Side chains at the interface of a minibinder and a magnesium/cobalt efflux protein

Our target was a magnesium/cobalt efflux protein from Alphaproteobacteria. The site lay mostly on helices, where leucines, isoleucines and a valine formed a nonpolar surface bordered by charged residues.

The target sequence was: MNDTSSSPPPREAGATPHSSSQESPTSPTEARSTSLWQRLKRRFRGGQNGSVREALEEIIEERAEPAAPIGDDERALLSNILNLRGLTVEDVMVPRVDIVAVEADTPLKDIVRLIGEQGHSRLPVYRGTLDDVIGMAHIKDLFLWGGQDEDFKLSEHLRRILFVAPSMEVLELLLEMRARRSHMALVVDEYGGVDGLVTIEDLVEEIIGEIEDEHDRSSEPVLKENPDGSYTADARVEIEALEEKVGAFATDEEREYIDTLGGLVFALAGRVPIRSELVAHPSGFEFEILQADPRRVHRLRVRRRSAADKADQDKTAE

We began with this 65-residue minibinder: MLILRVDGKEYPVPYDGDPDDPEDILEMLYEALEVLAFVIQEKPSPEALRLFLKIYREVKEEERQ

Predicted starting complex, target first:
């Protein structure tokens, strides 16, 4: 794909003597190293008692550079949002069997226990059966109760919940959630039965889709030394990164044309090796395939072979 | 009321919660994501896409805490 990584595009010589004459403010990306939440908390907790609205607008208004090309994440997001037109609420709902809800007569301490066990901040409230939902309990409203537990009546602390058809389009539901200021909807069939549940969080996760997987913390290549002195490595680990830990071992040709451990074992084997296969390098290192699929290696273990094995295997003199 | 500015246009995001309550702040940010989804759907742009991702990442970072 990229024909060369050796061509750094930055330091263009063209405008060097004049480039500083425009004192444009740099992007405040470095100022954003503080989390949005910490900046909001400082302002809300009364450091400076200025307009909260103006502070939030300033933080969210931070401009991306308009001329920068969009990356893979932006392209995926765009595709997902455009494809929302093909989705219905039925396609994205939590099905009935998975709904966590609470009956209206449930004592406060049992509701709090349920919230603690499930981690939900919002629960549908029903009377009798799940087909008779009367509203939504929000954990915030429950924590504001200051009376005796025995006097608590859940039915007096409900928020509105939307009821929608399974065939409603996801985009239409987003409009209704915004218009009605309700972030939970029950999916109700033509017979009045509850088929499922949708929250704003669920809709946002549908929009993000694959992007979150690509930005998972585990997306960083891991290189870890094991107690026995071997290494467990993601196949995306660079040859140079392993050499920093174990010493140089790759040939100059390998370093020039191969970037990763996965590429190296592919080159050594002439194919994608399978799980549990051992791939020897002429240097005396051995790669055990821990995880692979037909297209590529994912994880491997690195260890040094015995000197006798190295001598027997040295048919390609480097 | 929070106002998003994207491509020279302003989009209001309702916010009437308690600013000291993290749940209300999260709700406001999810409302901002709703608005941006419509902005992108109506007229996609790099600025709107980047803002959506920026807000989403801040939401997820806060939820981890």
């Amino acid at each position: 794909m990229n024909d060369t990584s050796s061509s750094p595009p930055p330091r263009e010589a063209g405008a060097t003597p004049h480039s500083s004459s425009q004192e444009s403010p740099t992007s405040p990306t470095e100022a954003r190293s503080t989390s949005l939440w910490q900046r909001l908390k400082r302002r809300f907790r009364g450091g400076q008692n200025g307009s909260v609205r103006e502070a939030l607008e300033e933080i969210i208004e931070e401009r991306a550079e308009p001329a920068a090309p969009i990356g893979d994440d932006e392209r995926a997001l765009l595709s997902n949002i455009l494809n929302l037109r093909g989705l219905t609420v039925e396609d994205v709902m939590v099905p009935r069997v998975d709904i966590v809800a609470v009956e209206a007569d449930t004592p406060l301490k049992d509701i709090v226990r349920l919230i603690g066990e499930q981690g939900h901040s919002r629960l549908p409230v029903y009377r009798g059966t799940l087909d008779d939902v009367i509203g939504m309990a929000h954990i915030k409203d429950l924590f504001l109760w200051g009376g005796q537990d025995e006097d608590f009546k859940l039915s007096e602390h409900l928020r509105r919940i939307l009821f929608v058809a399974p065939s409603m389009e996801v985009l239409e539901l987003l409009l209704e959630m915004r218009a009605r200021r309700s972030h939970m909807a029950l999916v109700v069939d033509e017979y009045g039965g509850v088929d499922g549940l949708v929250t704003i969080e669920d809709l946002v996760e549908e929009i993000i889709g694959e992007i979150e997987d690509e930005h998972d913390r585990s997306s960083e290549p891991v290189l870890k030394e094991n107690p026995d002195g071997s290494y467990t490595a993601d196949a995306r680990v660079e040859i140079e990164a392993l050499e920093e830990k174990v010493g140089a071992f790759a040939t100059d040709e390998e370093r020039e044309y191969i970037d990763t451990l996965g590429g190296l074992v592919f080159a050594l084997a002439g194919r994608v090796p399978i799980r549990s296969e051992l791939v020897a390098h002429p240097s005396g290192f051995e790669f055990e395939i821990l995880q692979a699929d037909p297209r590529r290696v994912h994880r491997l273990r690195v260890r040094r072979r015995s000197a006798a094995d190295k001598a027997d295997q040295d048919k390609t003199a480097e | 009321m929070l106002i998003l500015r994207v491509d020279g246009k302003e989009y209001p995001v309702p916010y009437d919660g308690d600013p000291d309550d993290p749940e209300d702040i999260l709700e406001m940010l999810y409302e901002a994501l709703e608005v941006l989804a419509f902005v992108i759907q109506e007229k996609p742009s790099p600025e709107a896409l980047r803002l959506f991702l920026k807000i989403y990442r801040e939401v997820k970072e806060e939820e981890r805490q």

The binder met the site mainly through two helices. All structures and outcomes here were computed rather than measured, with effects on binding judged from predicted complexes. Each round altered the current lead, the best design up to that point, and was compared with it.

Round one made the replacement P44A in the loop between the binder's helices, and the variant ranked far lower. Proline had rested against target L78, whereas with alanine the binder could not be placed reliably on the target. Proline restricts the backbone, so it may have held the turn in shape as well as supplying a nonpolar contact. The starting design remained the current lead.

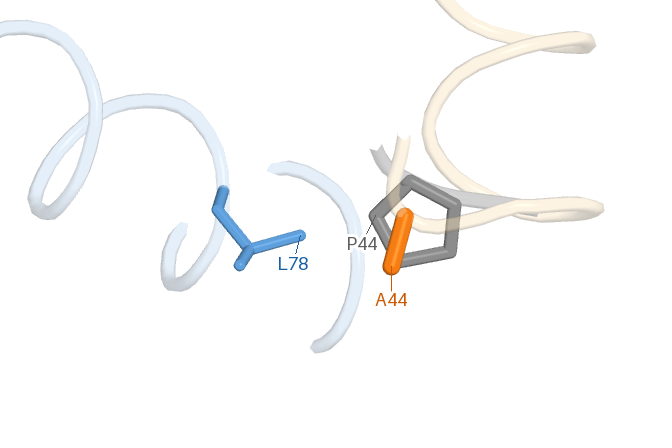
P44A near target L78, with the variant laid onto the earlier pose, the old side chain in gray, the new one in orange and the target in blue. Dashes in these pictures mark polar contacts in a single prediction; the text goes by what most predictions agree on, which may be fewer bonds.

Round two combined Q41F in the first helix with E62V in the second. The pair ranked higher and became the current lead. Phenylalanine met the same target residues as glutamine had, I81, R85 and L171, and its ring plausibly suited that largely nonpolar patch better than an amide. Valine reached target L36, where glutamate had had no regular partner. The binder also shifted, and its E34 lost target L174. Neither replacement was tested alone, so the credit could not be divided.

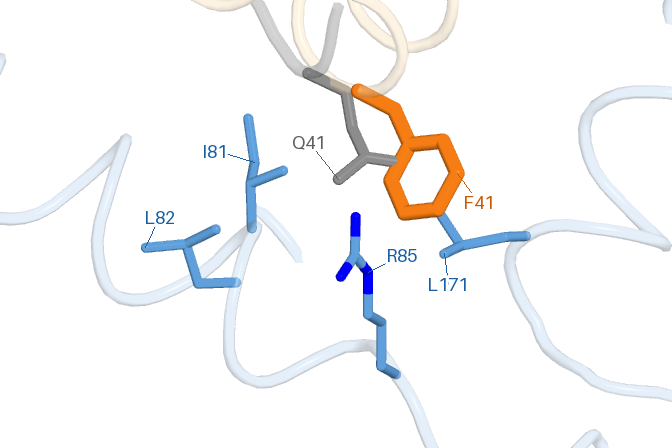
Q41F among target I81, L82, R85 and L171.

In round three, E27D and Y30Q, both in the first helix, were together computed to be strongly unfavorable. Tyrosine had lain across target I200, E201 and V204, which glutamine only grazed, and binder L33 lost target V204 as the pose moved. Position 27 made only faint contact before and after. Losing the ring's cover over nonpolar side chains seemed the likelier cause, although the pairing left that open.

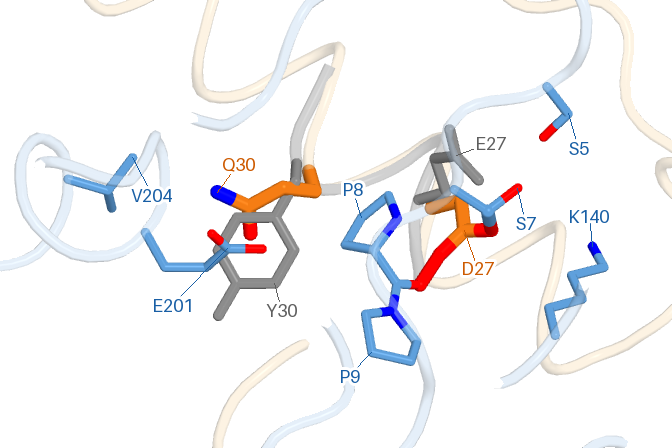
Y30Q and E27D, with target residues including K140, E201 and V204.

Round four tried E34I in the first helix, which ranked higher and was carried forward. Glutamate had touched target M177, R178 and I200 and made a hydrogen bond to the backbone of R178. Isoleucine gave up that bond and settled against target L174 and I200. Burying a charge is costly, so a branched hydrocarbon probably suited these neighbors better. In the adjusted pose, binder E31 gained a hydrogen bond to target H183, and binder F41 reached target L82.

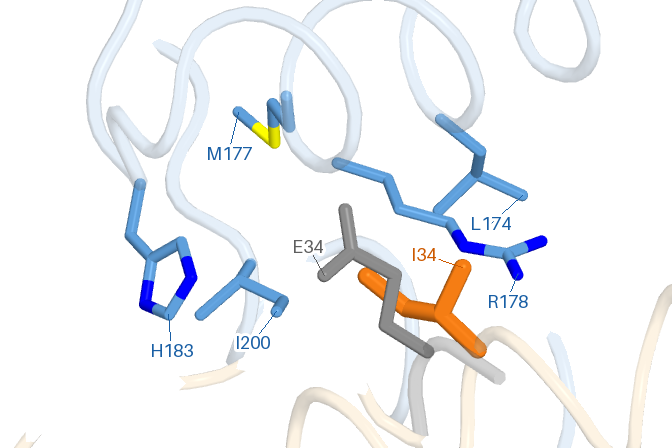
E34I beside target L174, M177, R178, H183 and I200.

With Y56R and K60R in the second helix, the design in round five ranked lower. Tyrosine had contacted target V204, E205, I208 and E212, with a hydrogen bond to E205. Its replacement touched I208 and I211 and formed a salt bridge with E212, but let go of V204 and E205. At binder position 60, arginine preserved the salt bridge to target E205. The added charge pair apparently did not make up for the ring, though either replacement could have contributed.

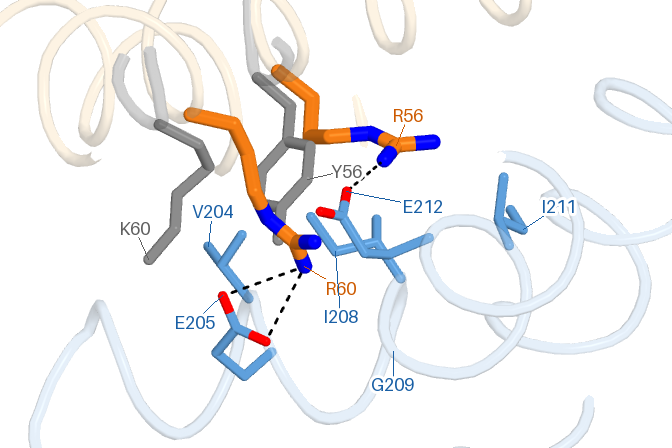
Y56R and K60R facing target V204, E205, I208, I211 and E212.

Round six made Y56V alone, and it ranked far lower. Of the tyrosine's target partners, valine kept only I208, and the hydrogen bond to E205 disappeared. Taken with the arginine variant, this suggested that neither length nor nonpolar character was enough here. Tyrosine offered a broad face and a polar tip in one side chain.

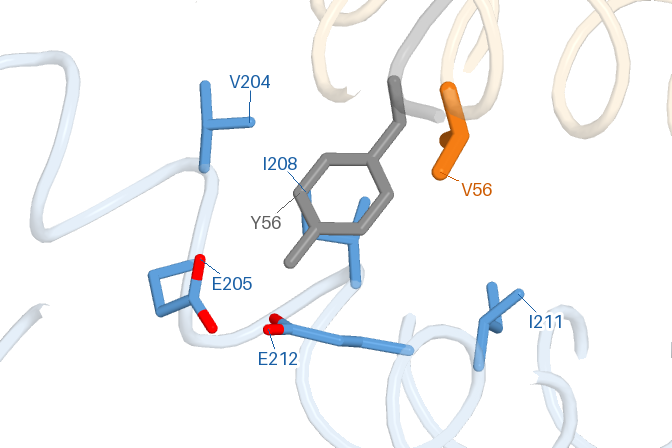
Y56V with target V204, E205, I208, I211 and E212.

Round seven placed Q65D at the binder's C terminus and left the ranking about the same. Glutamine had leaned on target R39, while aspartate merely brushed R42 and R43. No salt bridge formed despite the opposite charges, perhaps because chain ends tend to be mobile. The replacement was not kept.

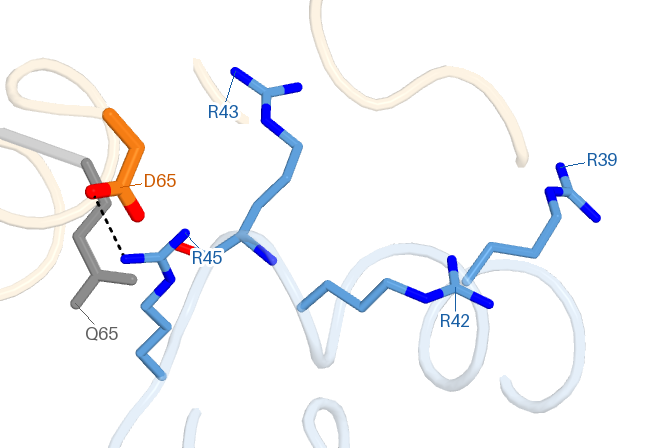
Q65D near target R39, R42, R43 and R45.

In round eight, A37I in the first helix was computed to be favorable and joined the current lead. Alanine had scarcely reached target I81 and I207, whereas isoleucine sat against L174 and I207, probably filling spare room between nonpolar side chains. As the pose shifted, binder R50 gained a salt bridge to target E74. The design advanced even though binder R5 and E47 lost their salt bridges to target E61 and R63.

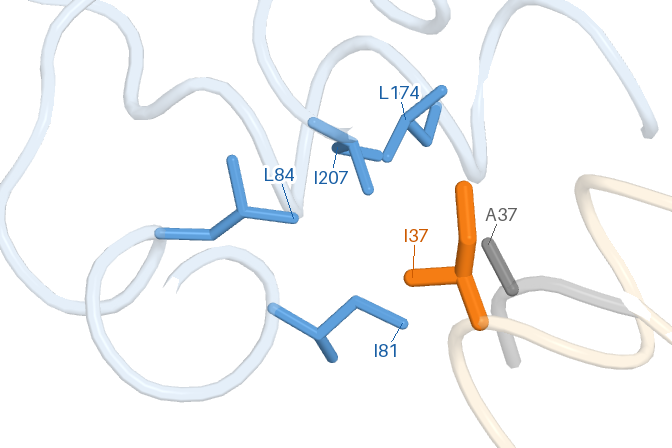
A37I among target I81, L84, L174 and I207.

Round nine paired Y30N in the first helix with Q65V at the terminus, and the result ranked lower. Asparagine kept target I200 and made a hydrogen bond to E201, but lost V204, while binder I34 came away from target L174. The valine only skimmed target L40. A small polar side chain again looked like a poor substitute for the ring, though it was not tested by itself.

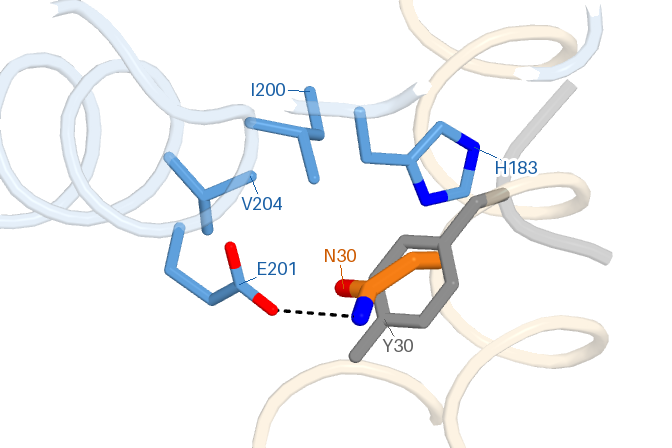
Y30N beside target H183, I200, E201 and V204.

Y15L, a loop replacement, came in round ten and ranked about level with the current lead. The pose moved, but neither tyrosine nor leucine held a consistent contact with the target, so there was little at the interface to gain or lose. Tyrosine stayed.

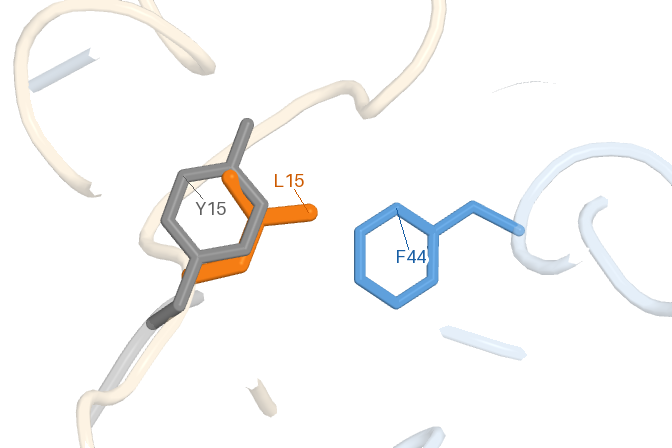
Y15L near target F44, with the old binder laid onto the new pose.

Round eleven tested I25L in the first helix, which was computed to be roughly neutral and was set aside. This position had touched target W37 in the starting design, but it had no lasting partner in the current lead, and leucine's different branching supplied none.

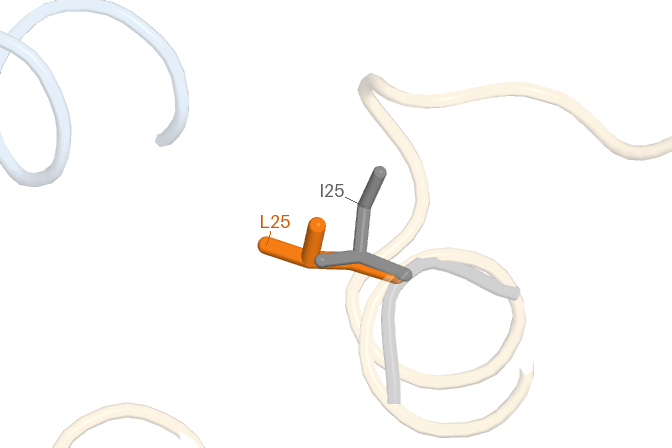
I25L, with the old binder laid onto the new pose and no target residue close enough to draw.

Round twelve brought E61Y to the second helix, and the ranking hardly moved. Exchanging a charge for an aromatic ring was a large chemical change, but neither side chain engaged the target consistently. A ring presumably needed a surface to lie on before it could help. The current lead was unchanged.

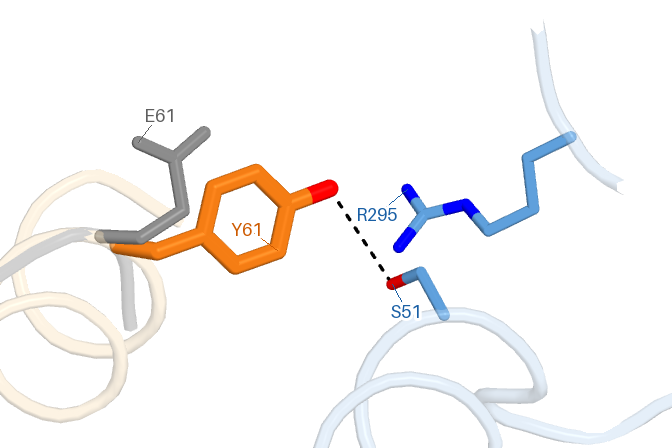
E61Y with target S51 and R295, the old binder laid onto the new pose.

Round thirteen combined D20Q in a loop with I37W in the first helix, and the pair ranked far lower. Position 20 had no regular target contact in either form. Isoleucine had fitted against target L174 and I207, but tryptophan lay against L40 and F44, with the binder in a different pose altogether. The bulky ring had probably exceeded the room available, although the accompanying replacement prevented a firm assignment.

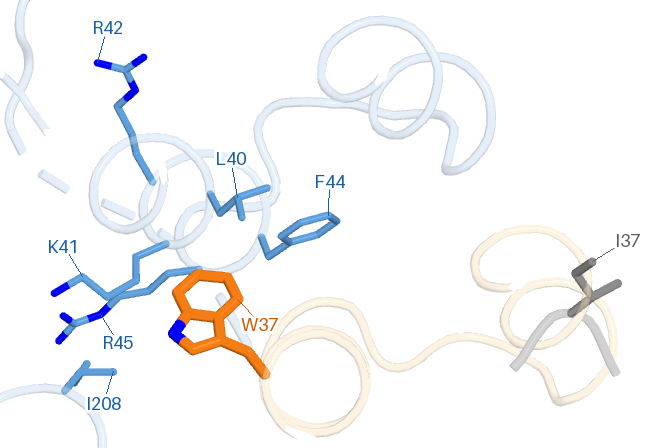
I37W with target residues including L40, F44 and I208, the old binder laid onto the new pose.

In round fourteen, M28F in the first helix made no appreciable difference to the ranking. Methionine had touched target L56 at the start, but that contact was already gone in the current lead, and phenylalanine found no dependable partner either. Methionine was retained.

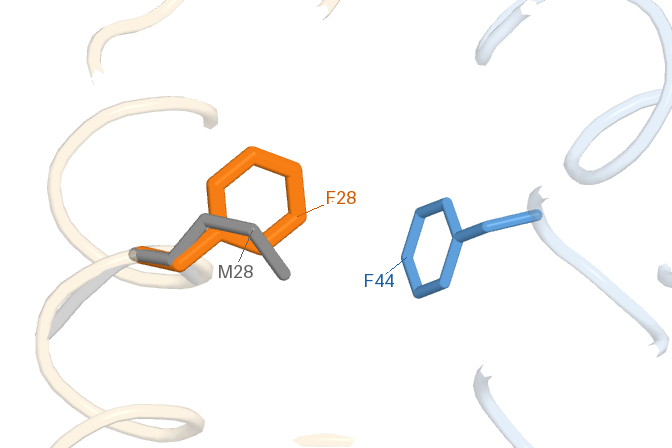
M28F near target F44, with the old binder laid onto the new pose.

Round fifteen made R5K in the binder's first strand, and it ranked about the same. Arginine's salt bridge to target E61 had vanished in round eight, and lysine preserved the positive charge without establishing a contact. It was not carried forward.

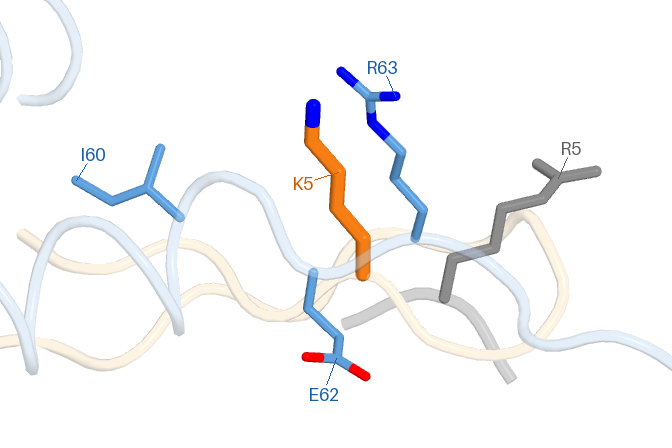
R5K near target I60, E62 and R63.

Round sixteen put Y30T in the first helix and E47K in the second, a combination computed to be unfavorable. Threonine held on to target I200 but lost E201 and V204, and binder F52 slipped off target I207. Position 47 had no stable target contact with either charge. Threonine was probably too short to span the tyrosine's patch, though an effect of the charge reversal could not be excluded.

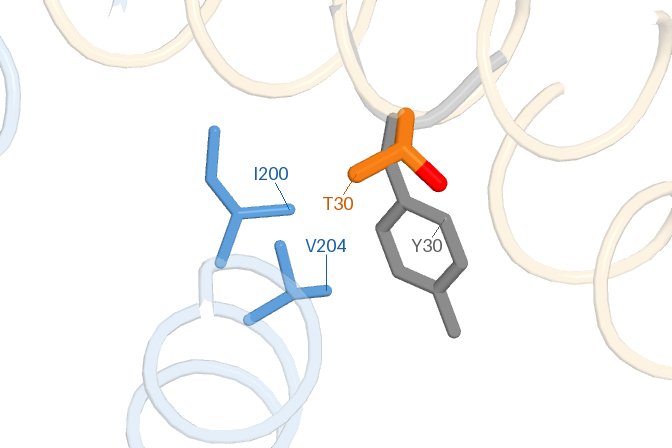
Y30T beside target I200 and V204, with the old binder laid onto the new pose.

Round seventeen tried K54R in the second helix, which was computed to be about neutral. The pose shifted, but neither positive side chain kept a regular target partner, and the current lead stood.

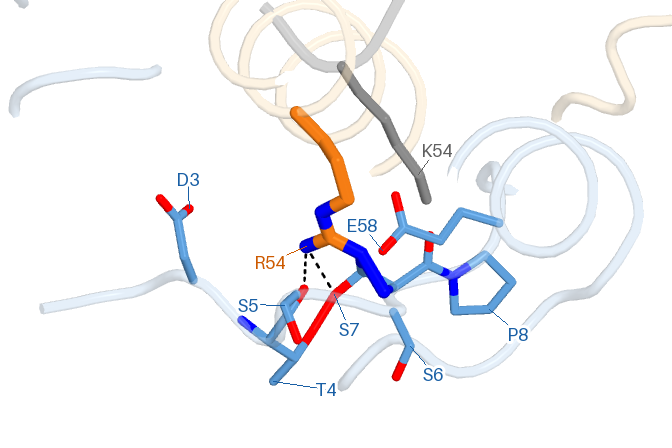
K54R with target E58 and the stretch from D3 to P8.

The best design overall was therefore the one from round eight, carrying E34I, A37I, Q41F and E62V. It ranked far higher than the start, and its interface was predicted with confidence.

Its sequence was: MLILRVDGKEYPVPYDGDPDDPEDILEMLYEALIVLIFVIFEKPSPEALRLFLKIYREVKEVERQ

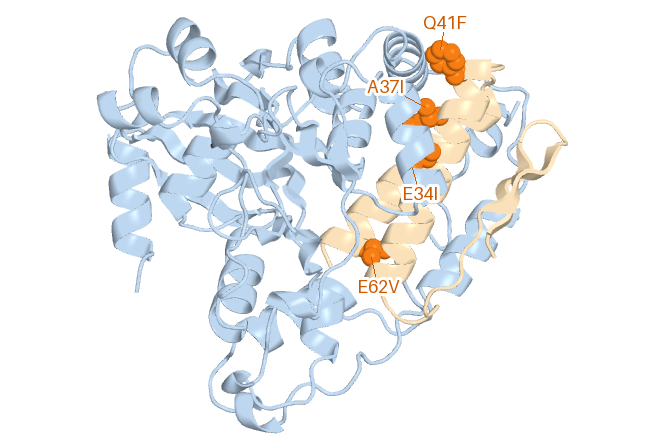
The whole final complex, with the target in pale blue, the binder in pale orange and the side chains that differ from the start as orange spheres.

So what did this target want from a binder? The predictions favored a nonpolar face on the first helix, with isoleucines at 34 and 37 against target L174, I200 and I207. Phenylalanine at 41 extended that face to target I81, L82 and L171, though it arrived together with V62, which had no steady contact in the final complex. Binder L33, F38, I40, L49, F52 and L53 completed the nonpolar surface but were never varied.

The predictions also favored proline at 44 in the turn, tyrosine at 56 over target V204 and I208 with a hydrogen bond to E205, and probably tyrosine at 30 over target I200 and V204. Around these, binder charges complemented the target's: D21 and D24 met K140, E31 met R178, R50 met E74, and K60 met E205. The changes to avoid were trading either interface tyrosine for a smaller or charged side chain, removing the proline at 44, and probably overfilling position 37. Replacements confined to positions without a steady target partner made little predicted difference.